# Designing a minibinder against Bartonella filamentous hemagglutinin

The target was filamentous hemagglutinin from Bartonella, possibly a single domain of it.

Target sequence: MENNFWGLTNSTQEAKDLMYSYGLTGLELYGHSRGTMTLGNMLNSFKQEGVHGIANENTTINLYGLAFNVLIAFGLLGYVSGGKQTTIGFDGNRYDFVSRIIGGNGYTYETIPAGSNWWKEWWRVITNPVSPHTCLGDVGQKCRYNYGSSHREQKP

Starting 94-residue binder: QFEDFLSVNYRNVSEVNGSIRYFFREPPPDFDRPDYDKIIDKYVEALMEIFKDDIEDDEEDEEEARAIVRAIVRSAVRMFNESESFVIIRVRPQ

Computed backbone of the complex, before any changes:
Amino acid sequence: MENNFWGLTNSTQEAKDLMYSYGLTGLELYGHSRGTMTLGNMLNSFKQEGVHGIANENTTINLYGLAFNVLIAFGLLGYVSGGKQTTIGFDGNRYDFVSRIIGGNGYTYETIPAGSNWWKEWWRVITNPVSPHTCLGDVGQKCRYNYGSSHREQKP
Amino acid sequence: QFEDFLSVNYRNVSEVNGSIRYFFREPPPDFDRPDYDKIIDKYVEALMEIFKDDIEDDEEDEEEARAIVRAIVRSAVRMFNESESFVIIRVRPQ
């Protein structure tokens, strides 16, 4: 619902097909930014269709730069898996505005010290050429220098 | 190309040994949507409510605070639209 910011992504049906084929044997699913919308849309589509019990505890989802609320995400996975998988991995920087603003989430790691005014902290991020939203791979080294080491938590 | 992207974003994808992996790049959304500013205004109003106590504590003029929040929201939308976004789905080994 609110995780459909830009509508369905082009890979939602492919993700659904893979979940049907392998959800009960095991999948590792990873999404970044708009890719998290693909996974959310897949899960929401299953719920709207009343489809559940098609995944198990070996099917895991890990979300980075999550563009929707993680509480919604693990609730949907719990439904689709028939209660067998009720947690989702979430990795979110305090200053990743996509995760914090668009997704409405908390955070799992930070480096910029607290104690400044809310707008001064966020203004520093706006003016920084290194974005906390792309803290992955080789870009992640620059992100870790500016924003701290990436840290994934299981949610709820 | 694909290998370069995975090397930058996910080290563990190169660990596949007999496992089937699916990679889906999610392109930027269509930027000619007529409601783009409307989406920004929606998030601005949500953030103004979330931060209203902080704004009052800092004694900021509401109009100036809204301009700052709008700049933050525009930055978030830009990050969302311009990021290299993807899904990786790995079929676990049997």

All structures and outcomes here were computed rather than measured, so each effect of a sequence change is a prediction.

## The third strand and its surroundings

Trial 1 combined Phe24→Arg, Phe80→Asp, Ser85→Asp and Val91→Tyr in the binder. Think of the set as a large downgrade to predicted binding. The variant could not be placed reliably on the target. Binder Phe80, on the second helix, had nestled among target Phe5, Trp6, Met37, Val98 and Ile102, a greasy site poorly suited to a charged aspartate. That was a plausible cause, although the other replacements also altered interface residues.

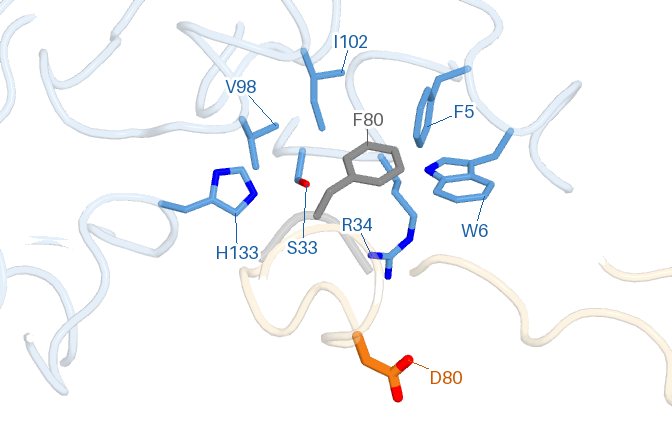
Phe80→Asp is overlaid on the earlier pose near target Phe5, Trp6, Arg34, Val98 and Ile102, with the old side chain gray, the new one orange and the target blue. Here and below, any dashes link polar atoms that lie close in one sampled model; the discussion ignores those that don't recur across predictions.

Trial 2 made Arg92→Ile, just past the binder's third strand. The model suggested that this left affinity higher than before. Arginine had formed a salt bridge with target Glu28 and hydrogen bonds to Asn58 and Thr60. Isoleucine gave these up but kept the backbone bond to target Gly26 and still lay against Leu27, Glu28 and Asn58, while binder Val73 gained contact with target Ile101. A compact, β-branched residue may have suited the strand's end better than a flexible, charged one. This variant became the running best.

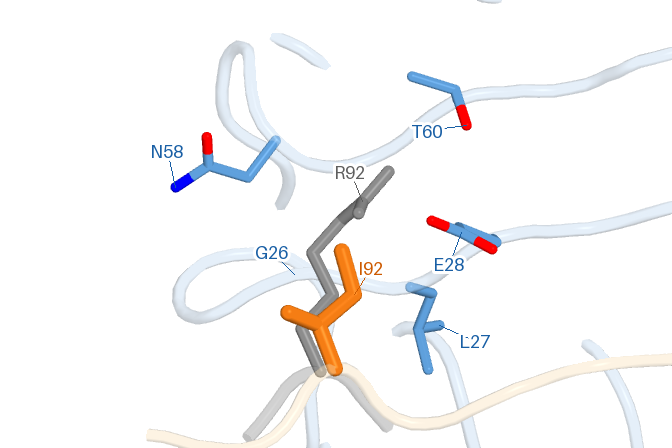
Arg92→Ile is shown beside target Gly26, Leu27, Glu28, Asn58 and Thr60.

## The second helix and the strand pairing

Trial 3 brought together Phe5→Tyr, Ile55→Val, Ile72→Phe and Ala76→Ile. With these included, the binder was predicted to underperform the running best. On the second helix, Phe72 met the same target residues as isoleucine had (Phe97, Trp122 and Ile126), and Ile76 reached beyond Phe97 to Val125 and Ile126. However, binder loop residue 5 lost target Asp17 and Leu18, and the shortened residue 55, on the first helix, lost target Trp118. Those losses may have outweighed the added bulk.

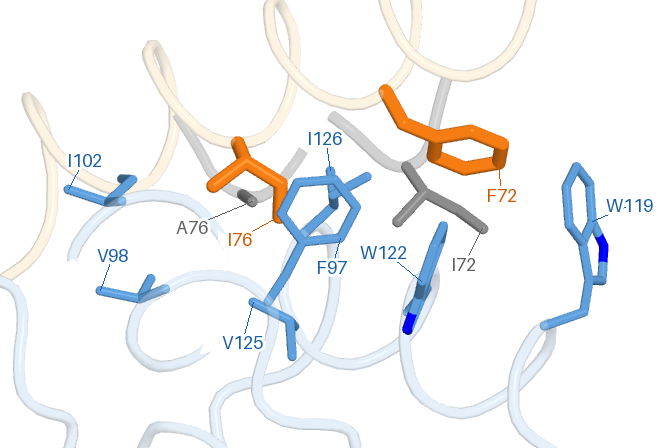
Ile72→Phe and Ala76→Ile are shown with target Phe97, Trp122, Val125 and Ile126.

Trial 4 tested Leu6→Tyr, Ile72→Met, Ala76→Ile and Phe86→Tyr. Think of this combination as an upgrade to predicted binding. The binder settled differently: Met72 lay against target Trp118 and Trp122, Ile76 touched Phe97 and Trp122, and binder Ser75 gained a hydrogen bond to Trp122. Flexible methionine may have fitted these aromatic rings well, though no replacement was tested alone. Binder Tyr86 stayed paired with target His32 but left Leu136, and loop residue 6 had no lasting contact before or after. All four were carried forward in the new running best.

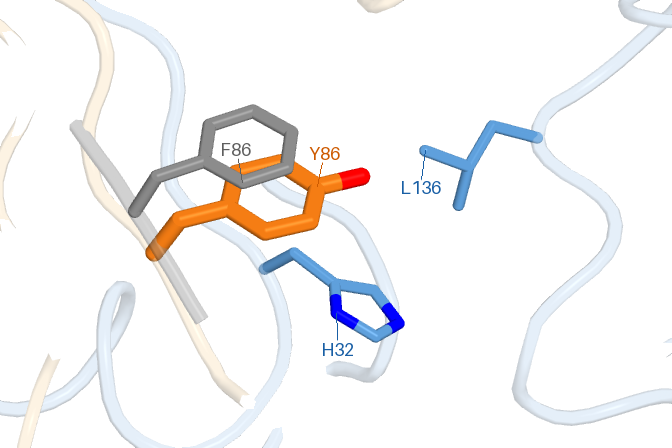
Phe86→Tyr is shown with target His32 and Leu136.

Trial 5 introduced Tyr10→Trp, Ile55→Pro, Ser85→Asp and Ile89→Leu. The model suggested that these left affinity far lower than before, and it found no dependable arrangement for the complex. Proline could have disrupted the first helix where binder Ile55 met target Trp118. Binder Ser85 had hydrogen-bonded to the backbone of target Arg34, where aspartate cannot donate a side-chain bond. Its presence in trial 1 as well made Asp85 a suspect, without proving the case.

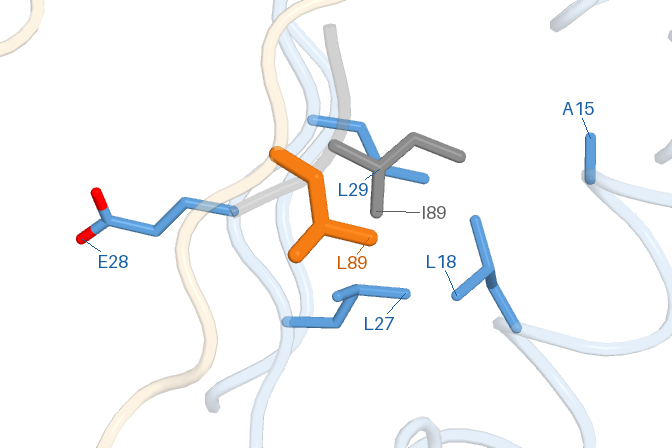
Ile89→Leu is shown among target Ala15, Leu18, Leu27 and Leu29.

## The second strand and the approach to the third

Trial 6 made Tyr22→Leu on the binder's second strand. With it included, the binder was expected to track the running best closely. Tyrosine had rested on target Leu18, whereas leucine found no regular partner, and binder Phe24 lost target Glu14 as the pose moved. These contacts seemed to contribute little. The running best kept its tyrosine.

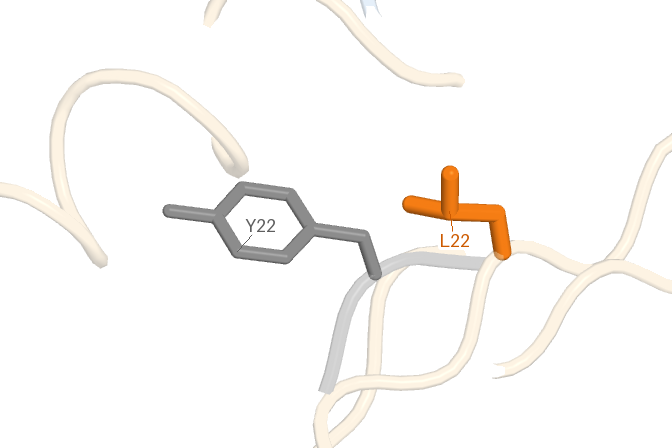
Tyr22→Leu is shown with the old binder overlaid on the new pose and no target residue near enough to draw.

Trial 7 made Glu84→Arg in the loop before the third strand. Think of it as a large downgrade to predicted binding. Glutamate had only grazed target Arg34, and arginine only grazed His32. Farther off, binder Phe51 lost target Trp118 and binder Phe80 gained target Trp6. The local contacts did not explain so large an effect, although losing a negative charge and adding a positive one near target Arg34 may have mattered.

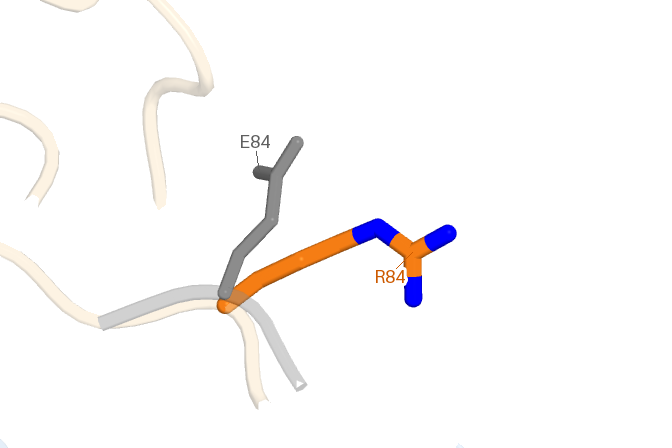
Glu84→Arg is shown with no target residue within drawing range.

Trial 8 combined Met72→Gly, Val87→Phe, Ile89→Leu and Arg90→Asn. The model suggested that they left affinity lower than before. Glycine surrendered methionine's close fit against target Trp118 and Trp122, and it also tends to weaken helices. On the third strand, Phe87 reached additional target residues, Ser11 and Ala15, but Leu89 lost Leu27, and Asn90 exchanged a salt bridge with Glu28 for a hydrogen bond. The binder shifted, and its Glu26 lost bonds to target Arg34 and Thr38. The cost could have arisen in several places.

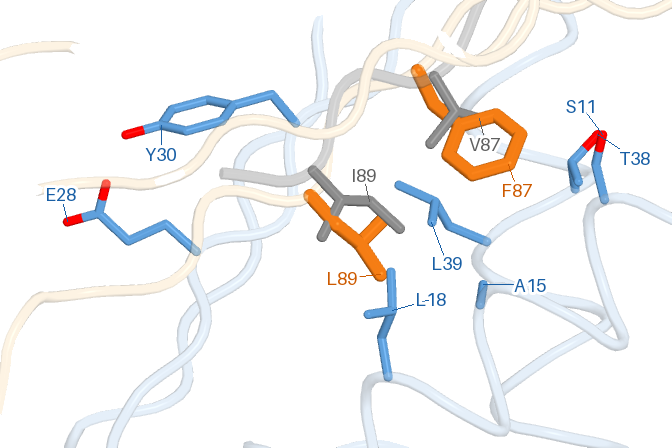
Ile89→Leu and Val87→Phe are shown with target Ser11, Ala15, Leu18, Thr38 and Leu39.

Trial 9 made Arg11→Leu, Glu26→Lys, Ser75→Gly and Glu84→Met. With these included, the binder was predicted to fall far short of the running best. Binder Glu26, on the second strand, had bonded to target Arg34 and Thr38; in the altered pose, lysine held neither. Gly75 lost serine's hydrogen bond to target Trp122, Met84 drifted from Arg34, and residue 11 remained off the interface. As in trial 7, the binder had become more positive near target Arg34, a possible shared cause.

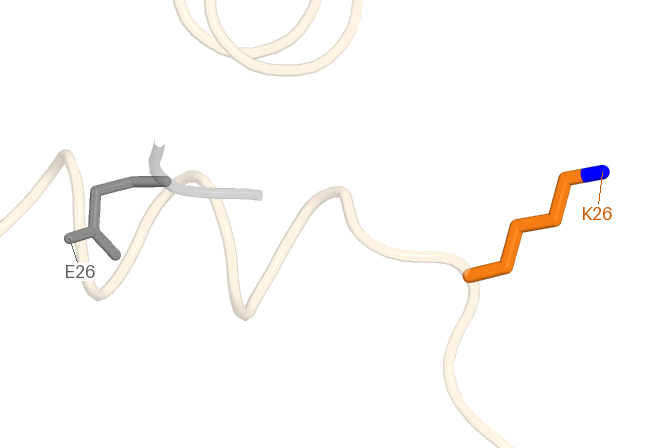
Glu26→Lys is shown with the old binder superposed on the new pose and no target residue close enough to appear.

## The first helix and outlying positions

Trial 10 tested Tyr10→Ala, Tyr22→Leu, Arg25→Ala and Phe51→Met. Think of the group as a downgrade to predicted binding. Binder Met51, on the first helix, touched the same target residues as phenylalanine had: Arg94, Tyr95, Phe97 and Trp118. Leu22 again lost target Leu18, but had been neutral alone, and residues 10 and 25 had no consistent contacts either way. The contacts therefore explained little. A flat ring may have filled the site at 51 better, or the alanines may have unsettled the binder's fold.

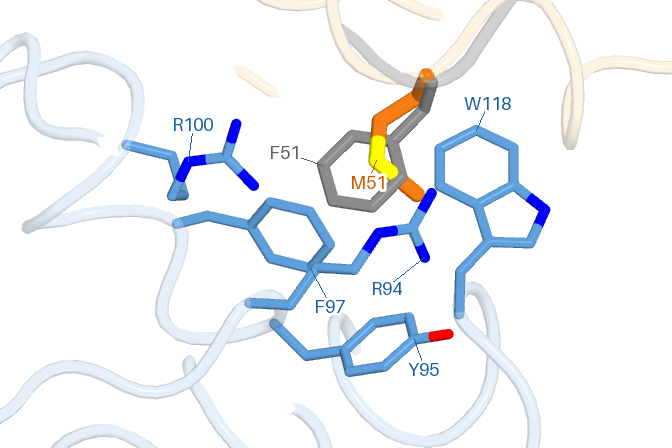
Phe51→Met is shown among target Arg94, Tyr95, Phe97, Arg100 and Trp118.

Trial 11 introduced Pro28→Asp, Leu47→Ile, Ile92→Val and Gln94→Asn. The model suggested that these left affinity far lower than before. Binder Val92 preserved isoleucine's contacts, and residues 28 and 94 merely brushed the target in both designs. On the first helix, however, residue 47 lost target Phe97 and Ile101, while neighboring Ala46 and Ile50 lost target Ile101 and Arg100. Isoleucine branches closer to the backbone than leucine and may have fitted poorly, though removing the loop's rigid proline could also have moved the binder.

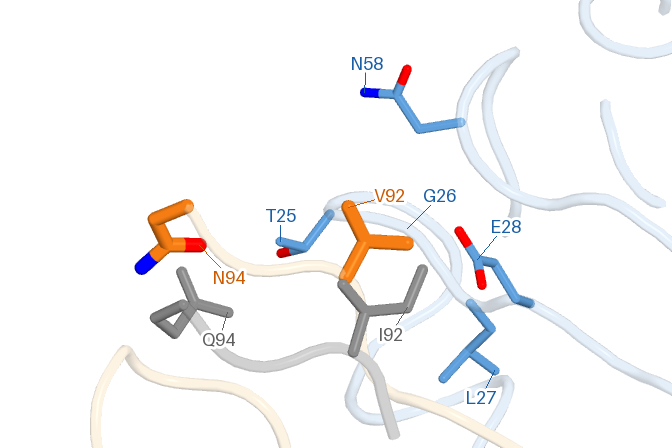
Ile92→Val and Gln94→Asn are shown beside target Thr25, Gly26, Leu27 and Glu28.

Trial 12 combined Phe51→Gln, Ile55→Val, Tyr86→Leu and Val91→Trp. With these included, the binder was expected to trail the running best by a wide margin. No trustworthy bound structure emerged. The set removed binder rings that had faced target Phe97, Trp118 and His32, trimmed another contact with Trp118, and put a bulky residue where valine had met target Tyr22 and Leu27. Any of these could have contributed.

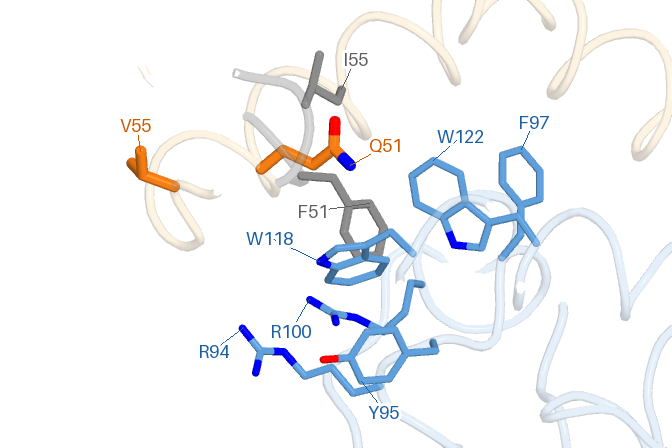
Phe51→Gln and Ile55→Val are shown near target Arg94, Tyr95, Phe97 and Trp118.

Trial 13 made Asn9→Tyr, Phe24→Val, Glu26→Asp and Val91→Ala. Think of these as neutral, taken together, for predicted binding. Binder Val24 lost target Ser11 and Glu14, Ala91 kept target Tyr22 but lost Leu27, and residue 9 stayed clear of the target. Asp26 lost target Arg34 yet retained its negative charge and the hydrogen bond to Thr38. Smaller side chains thus seemed tolerable at these edges, but the set was not carried forward.

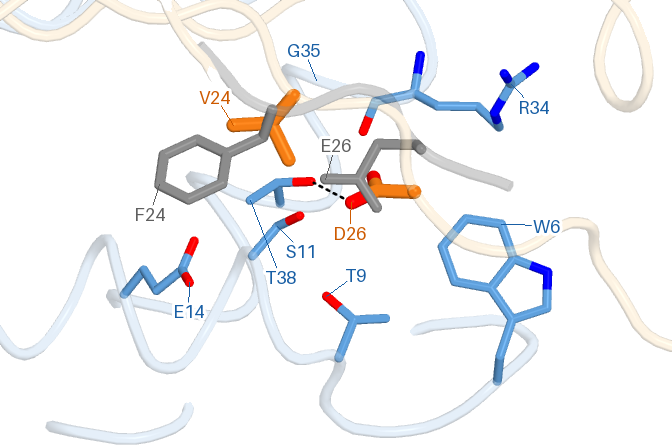
Glu26→Asp and Phe24→Val are shown with target Ser11, Glu14, Arg34 and Thr38.

## Side chains along the strand and helix faces

Trial 14 made Tyr86→Glu on the third strand. The model suggested that this left affinity far lower than before. The backbone bond to target His32 survived, but the side chain no longer lay against the histidine. The pose changed too, and binder Ala46, Ile50 and Phe51 lost target Ile101, Arg100 and Trp118, respectively. Because this replacement stood alone, it showed that the side chain mattered here, perhaps because a ring on His32 helped orient the whole binder.

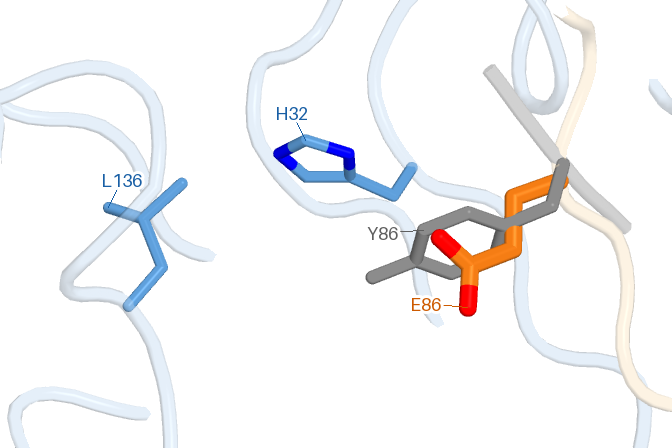
Tyr86→Glu is shown with target His32 and Leu136.

Trial 15 tested Pro28→Tyr, Tyr43→Phe, Phe51→Trp and Asp54→Phe. With these included, the binder was predicted to underperform the running best badly. The first helix was displaced: residue 43 left target Ile101 and Ile102 for Met1, Phe5 and Trp6, and Trp51 met only Trp122. Phe54 lost aspartate's salt bridge with target Arg94 and its contact with Trp118, while residue 28 lost its light touch on Arg34. Larger rings may have crowded an already well-fitted face, although Pro28 had also been removed, as in trial 11.

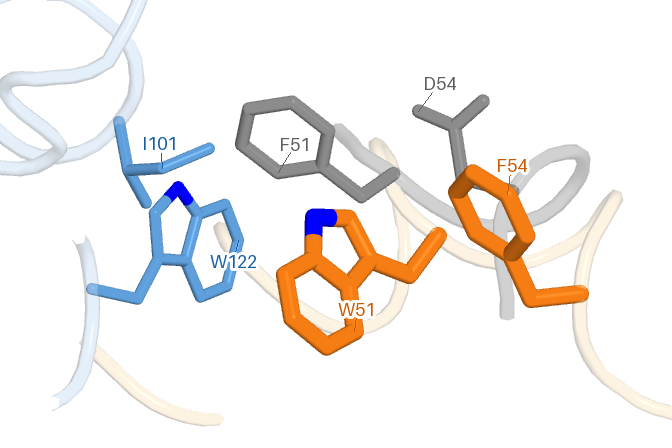
Phe51→Trp and Asp54→Phe are shown near target Ile101 and Trp122, with the old binder overlaid on the new pose.

Trial 16 made Ile88→Leu on the third strand. Think of it as a neutral replacement for predicted binding. Both residues paired through their backbone with target Tyr30 and rested against it, so either hydrophobic shape appeared adequate. Binder Arg33 gained contact with target Phe5, without evident benefit. The running best kept isoleucine.

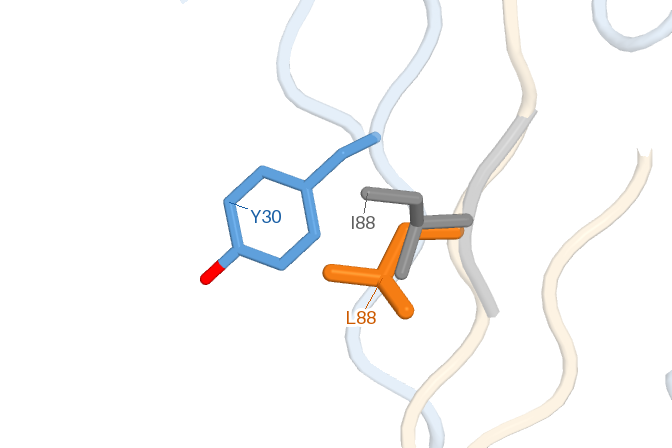
Ile88→Leu is shown against target Tyr30.

## What the target favors

The best design overall came from trial 4, and its predicted binding was far better than the starting binder's. It carried Leu6→Tyr, Ile72→Met, Ala76→Ile, Phe86→Tyr and Arg92→Ile.

Final sequence: QFEDFYSVNYRNVSEVNGSIRYFFREPPPDFDRPDYDKIIDKYVEALMEIFKDDIEDDEEDEEEARAIVRAMVRSIVRMFNESESYVIIRVIPQ

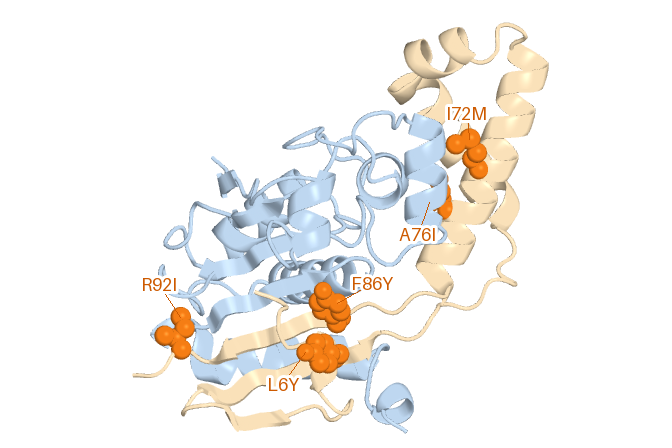
The whole final complex is shown with the target pale blue, the binder pale orange and the side chains that differ from the start as orange spheres.

The predictions favor a binder strand, residues 86 to 92, paired with target Gly26, Glu28, Tyr30 and His32. They support an aromatic ring at binder position 86, isoleucine or leucine at 88, and isoleucine over arginine at 92. Val87 and Ile89 supply hydrophobic contacts, and Arg90 complements target Glu28.

They also favor fitted hydrophobic helix faces: binder Leu47, Phe51, Ile55, Met72 and Ile76 against target Phe97, Ile101, Trp118 and Trp122, with binder Phe80 beside target Met37, Val98 and Ile102, and binder Asp54 opposite target Arg94. Near target Arg34, they favor acidic binder residues at 26 and 84 and serine at 85. Binder positions 22 and 24 appear more forgiving.

The clearest things to avoid are Arg84 and Glu86, each of which sharply lowered predicted binding alone. Evidence from grouped replacements also cautions against Lys26, aspartate at 80 or 85, glycine or proline in the helices, removal of Pro28, and bulky rings at 54 or 91.